The target is an FHA domain-containing protein from an uncultured Parolsenella species, possibly one domain of it: MSPSCVRVSCGDMTVPMEVGKEGLVLGREPGCDVVIDHPEVAARHLVLLFRDGVLFAQGLGAANSVLVNGWVLAGLCPLRCGDVVEVRGAGVTIRPWPAAGGRG
The starting binder, a minibinder of 82 residues: ETVKVIYRIDGITFIFKYDFYFDDKFEFLKRLGFLNPENFESLKEFSENEVEVKMKSGRVFYVKLYEDEDGKPVLELEQIKQ

Folding the sequences together gives this model.
């Protein structure tokens, strides 16, 4: 149904997740959609948003704590197929999956 | 149905709040990549709700499917060997 899917990778596992209307929040806080109990992760660390057919990433934690394609995430960053979002120091990557909800 | 996935690896706990329609833990493990032929080596089934998965990485996970105190399904994957 939703065309906005991502794959969250950690260790041996890759978890397909949908980015809903309220976004997908990653962080240490139990209220997050993905809870990561790691000292390098802020209570609310980053959010993925889907707006007008475009997937975005926005950092919520400390500056320089999230990378997009190796570059420090600043502000609200549009993501494209092939982009890699990395949570620094936590061994977590997120990849857009435009084909998971179809190619349209 | 909402499933909470608890994944413990290298002393770190991840919790994914995942929404899906499944009545089969093996189908869910496939979606997580655990039963992808590229990733896993072998599987031991102890019961309908308990399996051990050996990954090609060398890691071994004990996997349980159960209900929490609120009656919600929980899939727990705990690393038992590296």
């Amino acid at each position: 149904m939703s065309p906005s899917c991502v794959r969250v990778s950690c260790g041996d596992m890759t978890v397909p997740m949908e980015v809903g209307k309220e976004g997908l929040v990653l962080g240490r806080e139990p209220g997050c959609d993905v809870v990561i109990d790691h000292p390098e992760v802020a209570a609310r660390h980053l959010v993925l948003l889907f707006r007008d057919g475009v997937l975005f990433a926005q950092g919520l934690g400390a500056a320089n704590s999230v990378l997009v394609n190796g570059w420090v995430l600043a502000g609200l960053c549009p993501l494209r197929c092939g982009d890699v979002v990395e949570v620094r120091g936590a061994g977590v990557t997120i990849r857009p999956w435009p084909a998971a909800g179809g190619r349209g | 149905e909402t499933v909470k996935v608890i994944y413990r690896i290298d002393g770190i706990t991840f919790i994914f709040k995942y929404d899906f329609y499944f009545d089969d833990k093996f189908e869910f493990l496939k979606r997580l990549g655990f039963l992808n032929p590229e990733n896993f080596e072998s599987l031991k089934e102890f019961s309908e709700n308990e399996v051990e998965v050996k990954m090609k990485s060398g890691r071994v996970f004990y996997v349980k499917l159960y209900e929490d105190e609120d009656g919600k399904p929980v899939l727990e994957l705990e690393q038992i060997k590296q």

FHA domains are best known for recognising phosphothreonine-containing peptides. The structures and binding outcomes described here were all computed, and none was measured.

The binder met the target mainly through its second strand, residues 12 to 18. The backbones of binder T13, I15 and K17 hydrogen-bonded to the backbones of target D37, V35 and D33, so the two chains ran side by side like neighbouring strands of a sheet. Between those anchors, binder F14 and F16 reached a greasy patch that included target C10, M13, V34, I36 and V92, and binder Y18 sat against target V15 and P16. Binder Y7 and L32 added to the contact around target M13. A second cluster gathered around one acidic target residue, D12, where binder R59 made a salt bridge, S57 a hydrogen bond, and F34, M55 and F61 lay close by. This starting design was the first template.

The first variant was I15L/M55Q/F61R. In the template, binder I15 held target V35 through both its backbone and its side chain, while M55 and F61 both rested on target D12. The way I see it, I15L/M55Q/F61R is a large predicted loss for binding, so the template stayed as it was. L15 kept both contacts with V35, and R61 even formed a salt bridge with D12, but Q55 no longer held on to the target. Binder Y7 also lost its hydrogen bonds to the backbone of target C10 and D12. A new charge pair evidently did not make up for the rest, though the variant cannot say which edit did the harm.

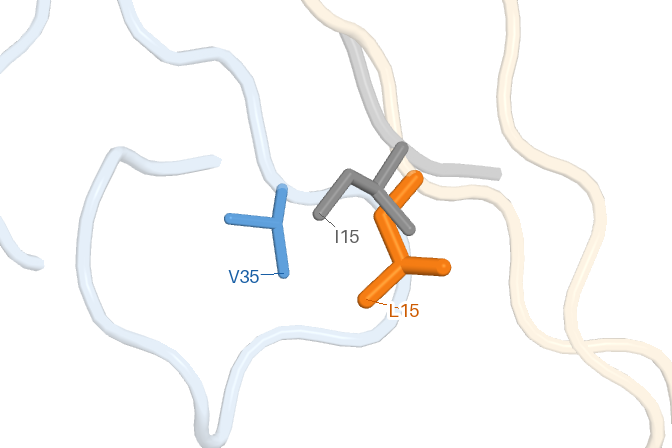
Binder edit I15L beside target V35, with the old side chain in gray, the new one in orange and the target in blue. Throughout, dashed lines are the polar contacts of just the one model drawn; only those that persist from model to model count as bonds in the text.

The next variant carried a single edit, F14Y, in the middle of the second strand. Binder F14 lay against target C10, I36 and V92, a mostly greasy pocket. Bottom line on F14Y: improved binding, as predicted, and the edit was carried forward into the template. Y14 kept all three contacts and added a hydrogen bond to the backbone of target A90. The likely reason is that tyrosine keeps the aromatic ring that suits the pocket while bringing a polar group that could be satisfied there. Binder K17 shifted too, giving up hydrogen bonds to the backbone of target P30 and C32 and leaning on D33 instead.

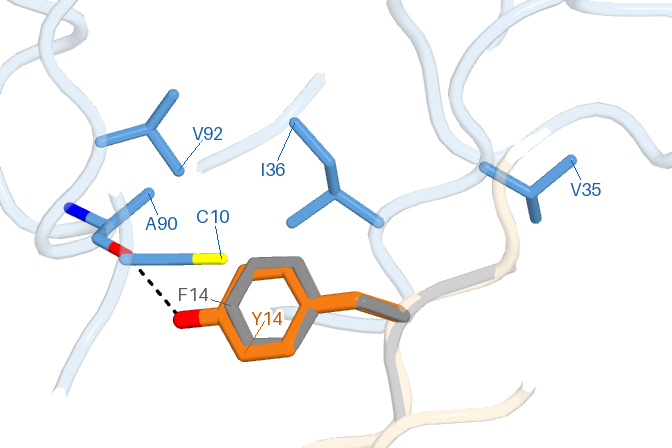
Binder edit F14Y among target residues C10, V35, I36, A90 and V92.

K81L changed a residue near the binder's far end, on its last strand. K81 had no lasting contact with the target. Variant K81L, scored against the target: a predicted loss in affinity, and the template was unchanged. L81 did not reach the target either, and binder K17 regained its hydrogen bonds to the backbone of P30 and C32. The contacts therefore do not explain the result.

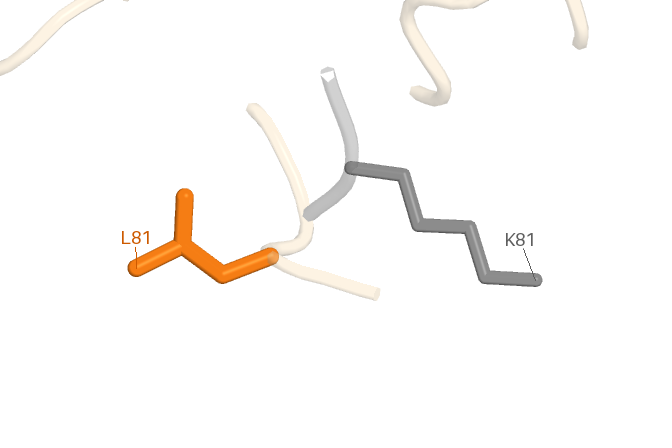
Binder edit K81L, with no target residue close enough to be drawn.

I15T returned to the second strand, this time on its own. Binder I15 paired with target V35 through its backbone and covered it with its side chain. The I15T variant is predicted to show weaker binding than the running best, and it was not kept. T15 preserved the backbone pairing and still touched V35, while binder S57, some way off, lost its hydrogen bond to target D12. Threonine is smaller and more polar than isoleucine, so it probably made a poorer partner for a greasy valine.

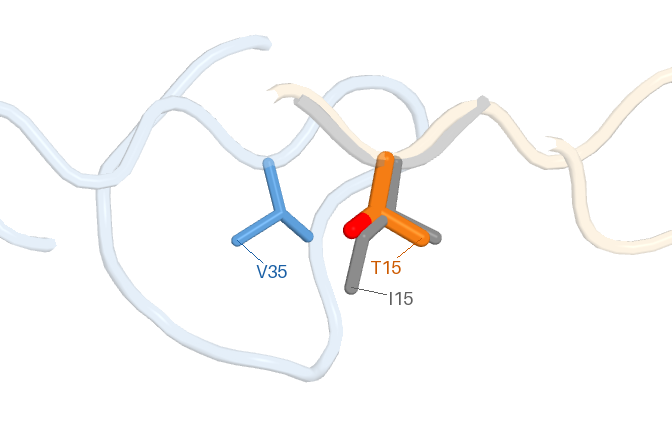
Binder edit I15T beside target V35.

Y21F/K30R/M55A joined two edits away from the interface to one inside it. Binder Y21 and K30 had no lasting target contact, whereas M55 lay against target D12. The way I see it, Y21F/K30R/M55A is a predicted loss for binding, and the template stood. F21 and R30 remained clear of the target, and A55 still touched D12. Nearby, binder V5 let go of target M13 and F34 let go of D12. Alanine's smaller side chain may have loosened this corner, but the three edits were not separated.

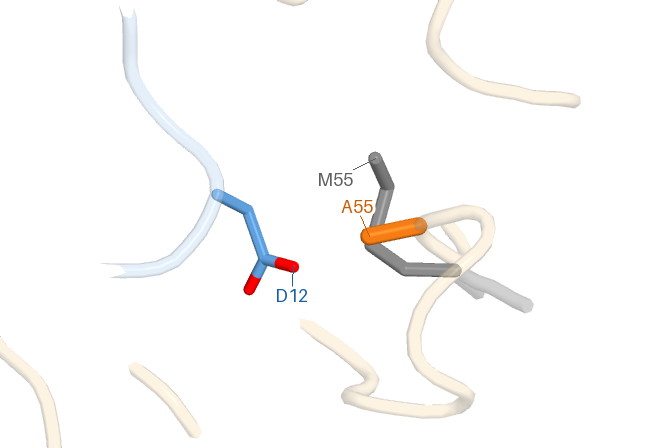
Binder edit M55A beside target D12.

I12L/F16L/F34W altered three contact residues at once. Binder I12 touched target H38, F16 spread over target V8, C10, M13, V15 and V34, and F34 sat on target D12 and M13. Bottom line on I12L/F16L/F34W: much poorer predicted binding, so none of the three was adopted. L12 still met H38 and W34 still met M13, but L16 kept only V15 from the whole patch. Binder L32 also lost its backbone hydrogen bond to target T14. Leucine is smaller than phenylalanine and has no ring, which probably left much of the patch uncovered, although the other two edits may have contributed.

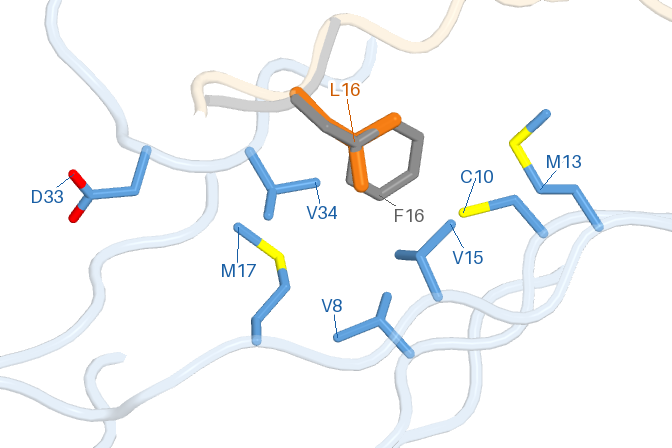
Binder edit F16L among target residues V8, C10, M13, V15, M17, D33 and V34.

G33D/F34I/R59D worked around target D12. Binder G33 only grazed D12 and T14, F34 lay on D12 and M13, and R59 held D12 in a salt bridge. Variant G33D/F34I/R59D, scored against the target: a predicted loss in affinity, with the template retained. I34 kept M13 but not D12, D33 merely brushed T14, and D59 put a negative charge close to the negative D12. Replacing attraction with repulsion is the plainest likely cause, though the share of each edit is unknown.

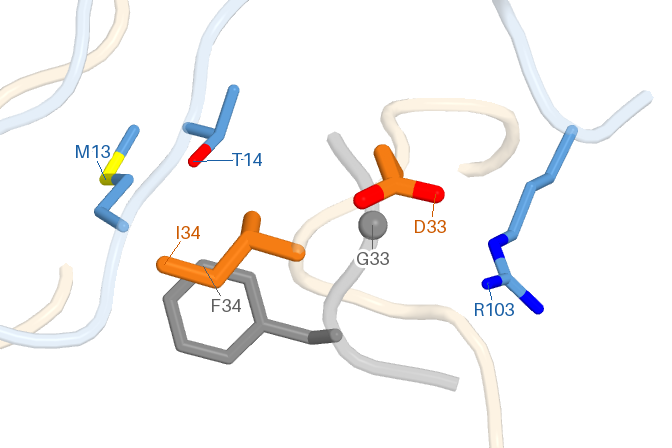
Binder edits G33D and F34I near target M13, T14 and R103, with the old binder laid onto the new pose.

F61P was a lone edit on the binder's fifth strand. In the template of that moment, F61 made only light contact with target D12. The F61P variant is predicted to show far weaker binding than the running best, and it was dropped. P61 had no lasting contact with the target, and binder Y7 lost its hydrogen bond to the backbone of target C10. Since so little direct contact was at stake, the damage may have come through the binder itself, because proline generally fits poorly within a strand.

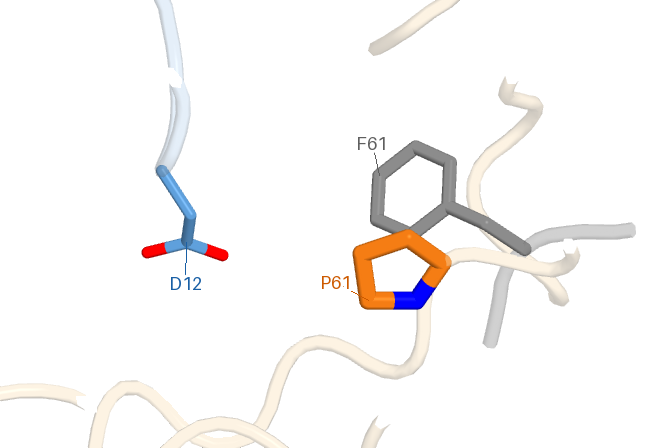
Binder edit F61P near target D12.

I9E placed an acid on the binder's first strand. I9 skimmed target G11 and D12 without settling on either. The way I see it, I9E is a predicted loss for binding, and isoleucine stayed. E9 skimmed C10, G11 and D12 in much the same way, so the contacts hardly changed in number. Their character did: glutamate's negative charge so near the acidic D12 was probably unwelcome.

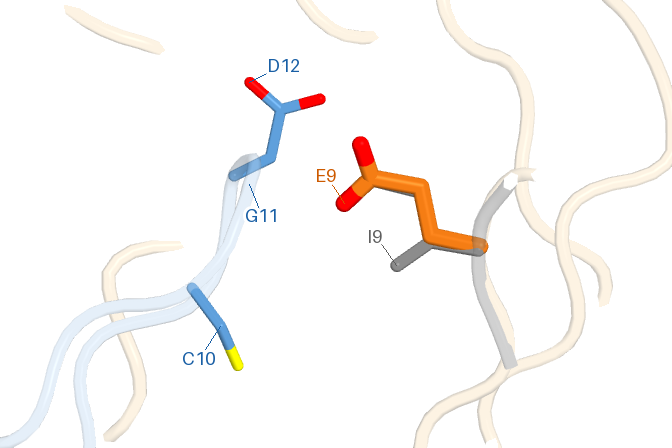
Binder edit I9E near target C10, G11 and D12.

T13M tested the second strand at a position held by its backbone. The backbone of binder T13 hydrogen-bonded to the backbone of target D37, and the residue made no other notable contact. Bottom line on T13M: predicted binding about unaffected, so threonine remained in the template. The new methionine kept the backbone bond and laid its longer side chain against D37. That extra touch probably counted for little because D37 is charged and offers a greasy side chain little in return.

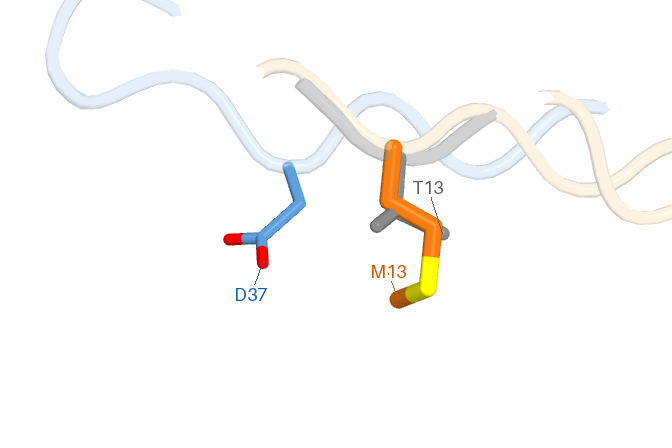
Binder edit T13M beside target D37.

F34L, in a binder loop, came next by itself. F34 lay against target D12 and M13. Variant F34L, scored against the target: about no change in predicted affinity, and the template kept its phenylalanine. L34 held the same two residues. Binder V5 lost its contact with M13 while binder L77 gained one. A greasy side chain of moderate size was apparently enough here, with no clear need for a ring.

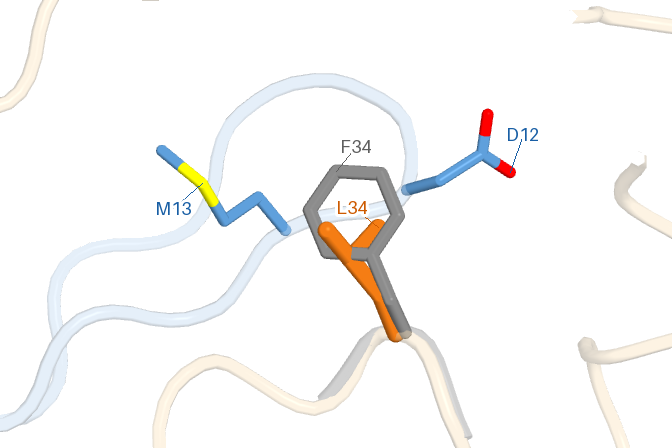
Binder edit F34L beside target D12 and M13.

E76T sat on the binder's last strand, where E76 had no lasting contact with the target. The E76T variant is expected to show binding about on par with the running best, and it was not carried forward. T76 made no lasting contact either. Binder S57 lost its hydrogen bond to target D12 in this model, yet the predicted ranking hardly moved. An edit this far from the target might well be expected to matter little.

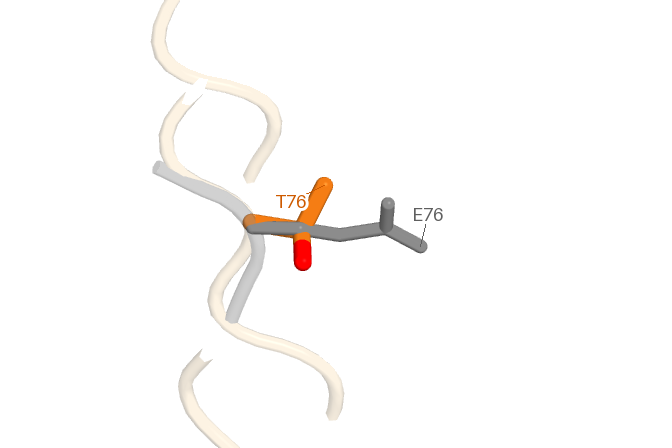
Binder edit E76T, with no target residue close enough to be drawn.

D10G/D23N/F34L brought leucine back to position 34 alongside two loop edits. Binder D10 and D23 had no lasting target contact, and F34 again lay on target D12 and M13. The way I see it, D10G/D23N/F34L is close to a non-event for predicted binding, and the template did not change. G10 and N23 stayed off the target, L34 kept both D12 and M13, and binder L77 again reached M13. This agreed with F34L alone, and losing two negative charges away from the interface had no clear effect.

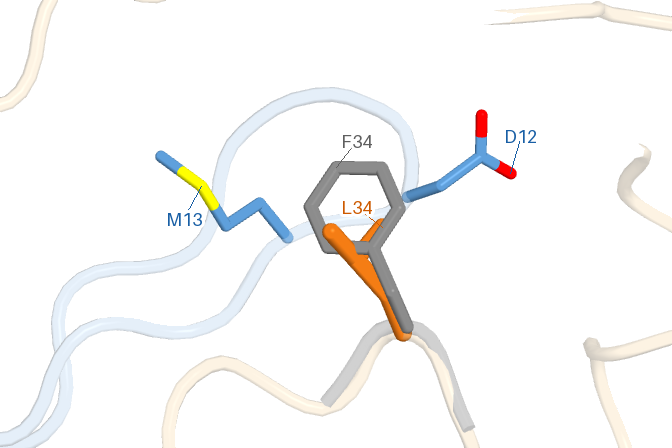
Binder edit F34L, from the variant with D10G and D23N, beside target D12 and M13.

R31Q/F61Y/E69K mixed the edge of the interface with its surroundings. Binder R31 grazed target T14 and P16, F61 lightly touched target D12, and E69 had no lasting contact. Bottom line on R31Q/F61Y/E69K: improved binding, again as a prediction, and all three edits entered the template. Q31 grazed the same residues and K69 stayed clear, while Y61 settled against D12 and hydrogen-bonded to it. Binder F16 also reached target M17. Tyrosine's added polar group suits an acidic neighbour, which makes F61Y the likeliest contributor, but no variant tested it alone.

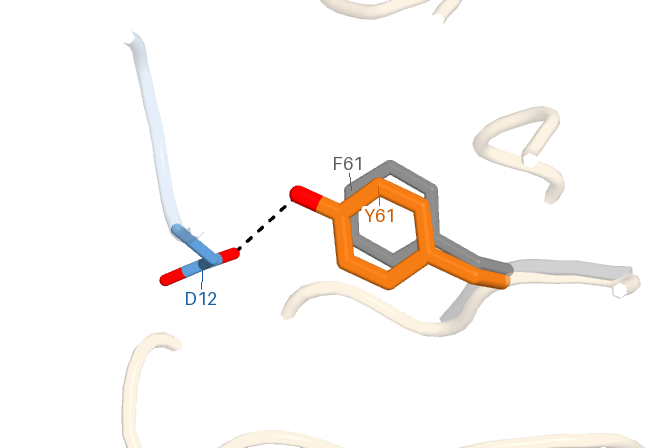
Binder edit F61Y beside target D12.

R59Q removed a charge from the binder's fifth strand. R59 formed the salt bridge with target D12. Variant R59Q, scored against the target: a predicted loss in affinity, so arginine stayed. Q59 only grazed D12. Binder V5 lost target M13, and K17 exchanged its hydrogen bond to the backbone of G31 for bonds to the backbone of P30 and C32. Glutamine is polar but uncharged, so it could not replace the salt bridge, the probable reason for the drop.

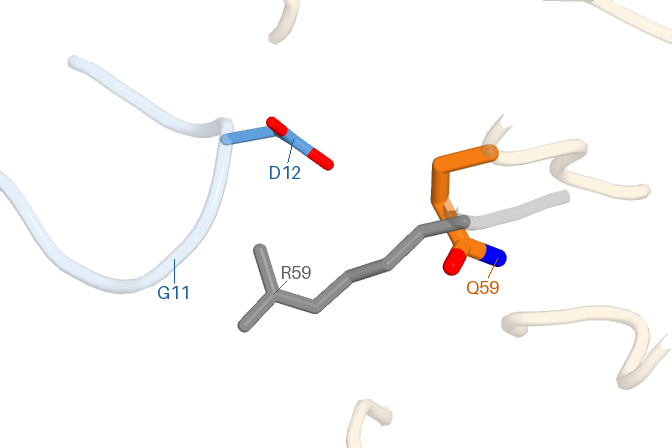
Binder edit R59Q near target G11 and D12.

F16A/Y18A/R59Y stripped back two aromatic residues and changed the arginine again. Binder F16 covered target V8, C10, M13, V15, M17 and V34, Y18 lay on V15 and P16, and R59 bridged to D12. The F16A/Y18A/R59Y variant is predicted to show far weaker binding than the running best, and the template was left alone. A16 only brushed D33, A18 brushed V15, and Y59 brushed D12. Binder K17 also lost its backbone pairing with D33. Alanine is too small to fill the space of an aromatic ring, so lost greasy contact probably explains much of this, with the missing salt bridge a possible addition.

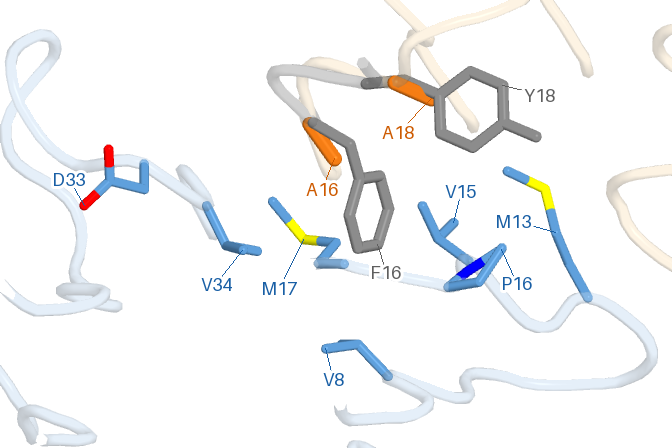
Binder edits F16A and Y18A among target residues V8, M13, V15, P16, M17, D33 and V34.

The overall best was therefore the template carrying F14Y, R31Q, F61Y and E69K, predicted to bind better than the starting design: ETVKVIYRIDGITYIFKYDFYFDDKFEFLKQLGFLNPENFESLKEFSENEVEVKMKSGRVYYVKLYEDKDGKPVLELEQIKQ

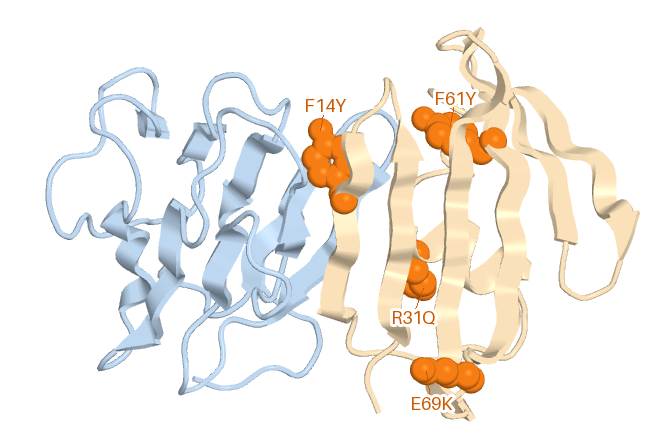
The whole final complex, with the target in pale blue, the binder in pale orange and the side chains that differ from the start as orange spheres.

Taken together, the predictions favored a binder that laid its second strand along the target and filled the greasy patch beside it. Position 14 favored an aromatic ring with a polar group, as in tyrosine. Position 16 seemed to need a large aromatic side chain, since leucine and alanine both appeared in variants that fell far behind, though never alone. Position 15 favored isoleucine over threonine; leucine was tried only in company. At position 13 the backbone bond was what persisted, and the side chain mattered little.

Around target D12, the predictions favored a positive charge at position 59 and tyrosine at position 61, the latter with some doubt because it arrived with other edits. Arginine at 61 came in a variant that did far worse despite its salt bridge, so charge alone was no guarantee. Position 34 accepted phenylalanine or leucine. What to avoid was an acid facing D12, as at position 9 and probably 59, a proline at 61, and small side chains where the greasy patch needs cover. Distance from the target was no promise of safety either: E76T changed little, but K81L was predicted to weaken binding for reasons the contacts do not show.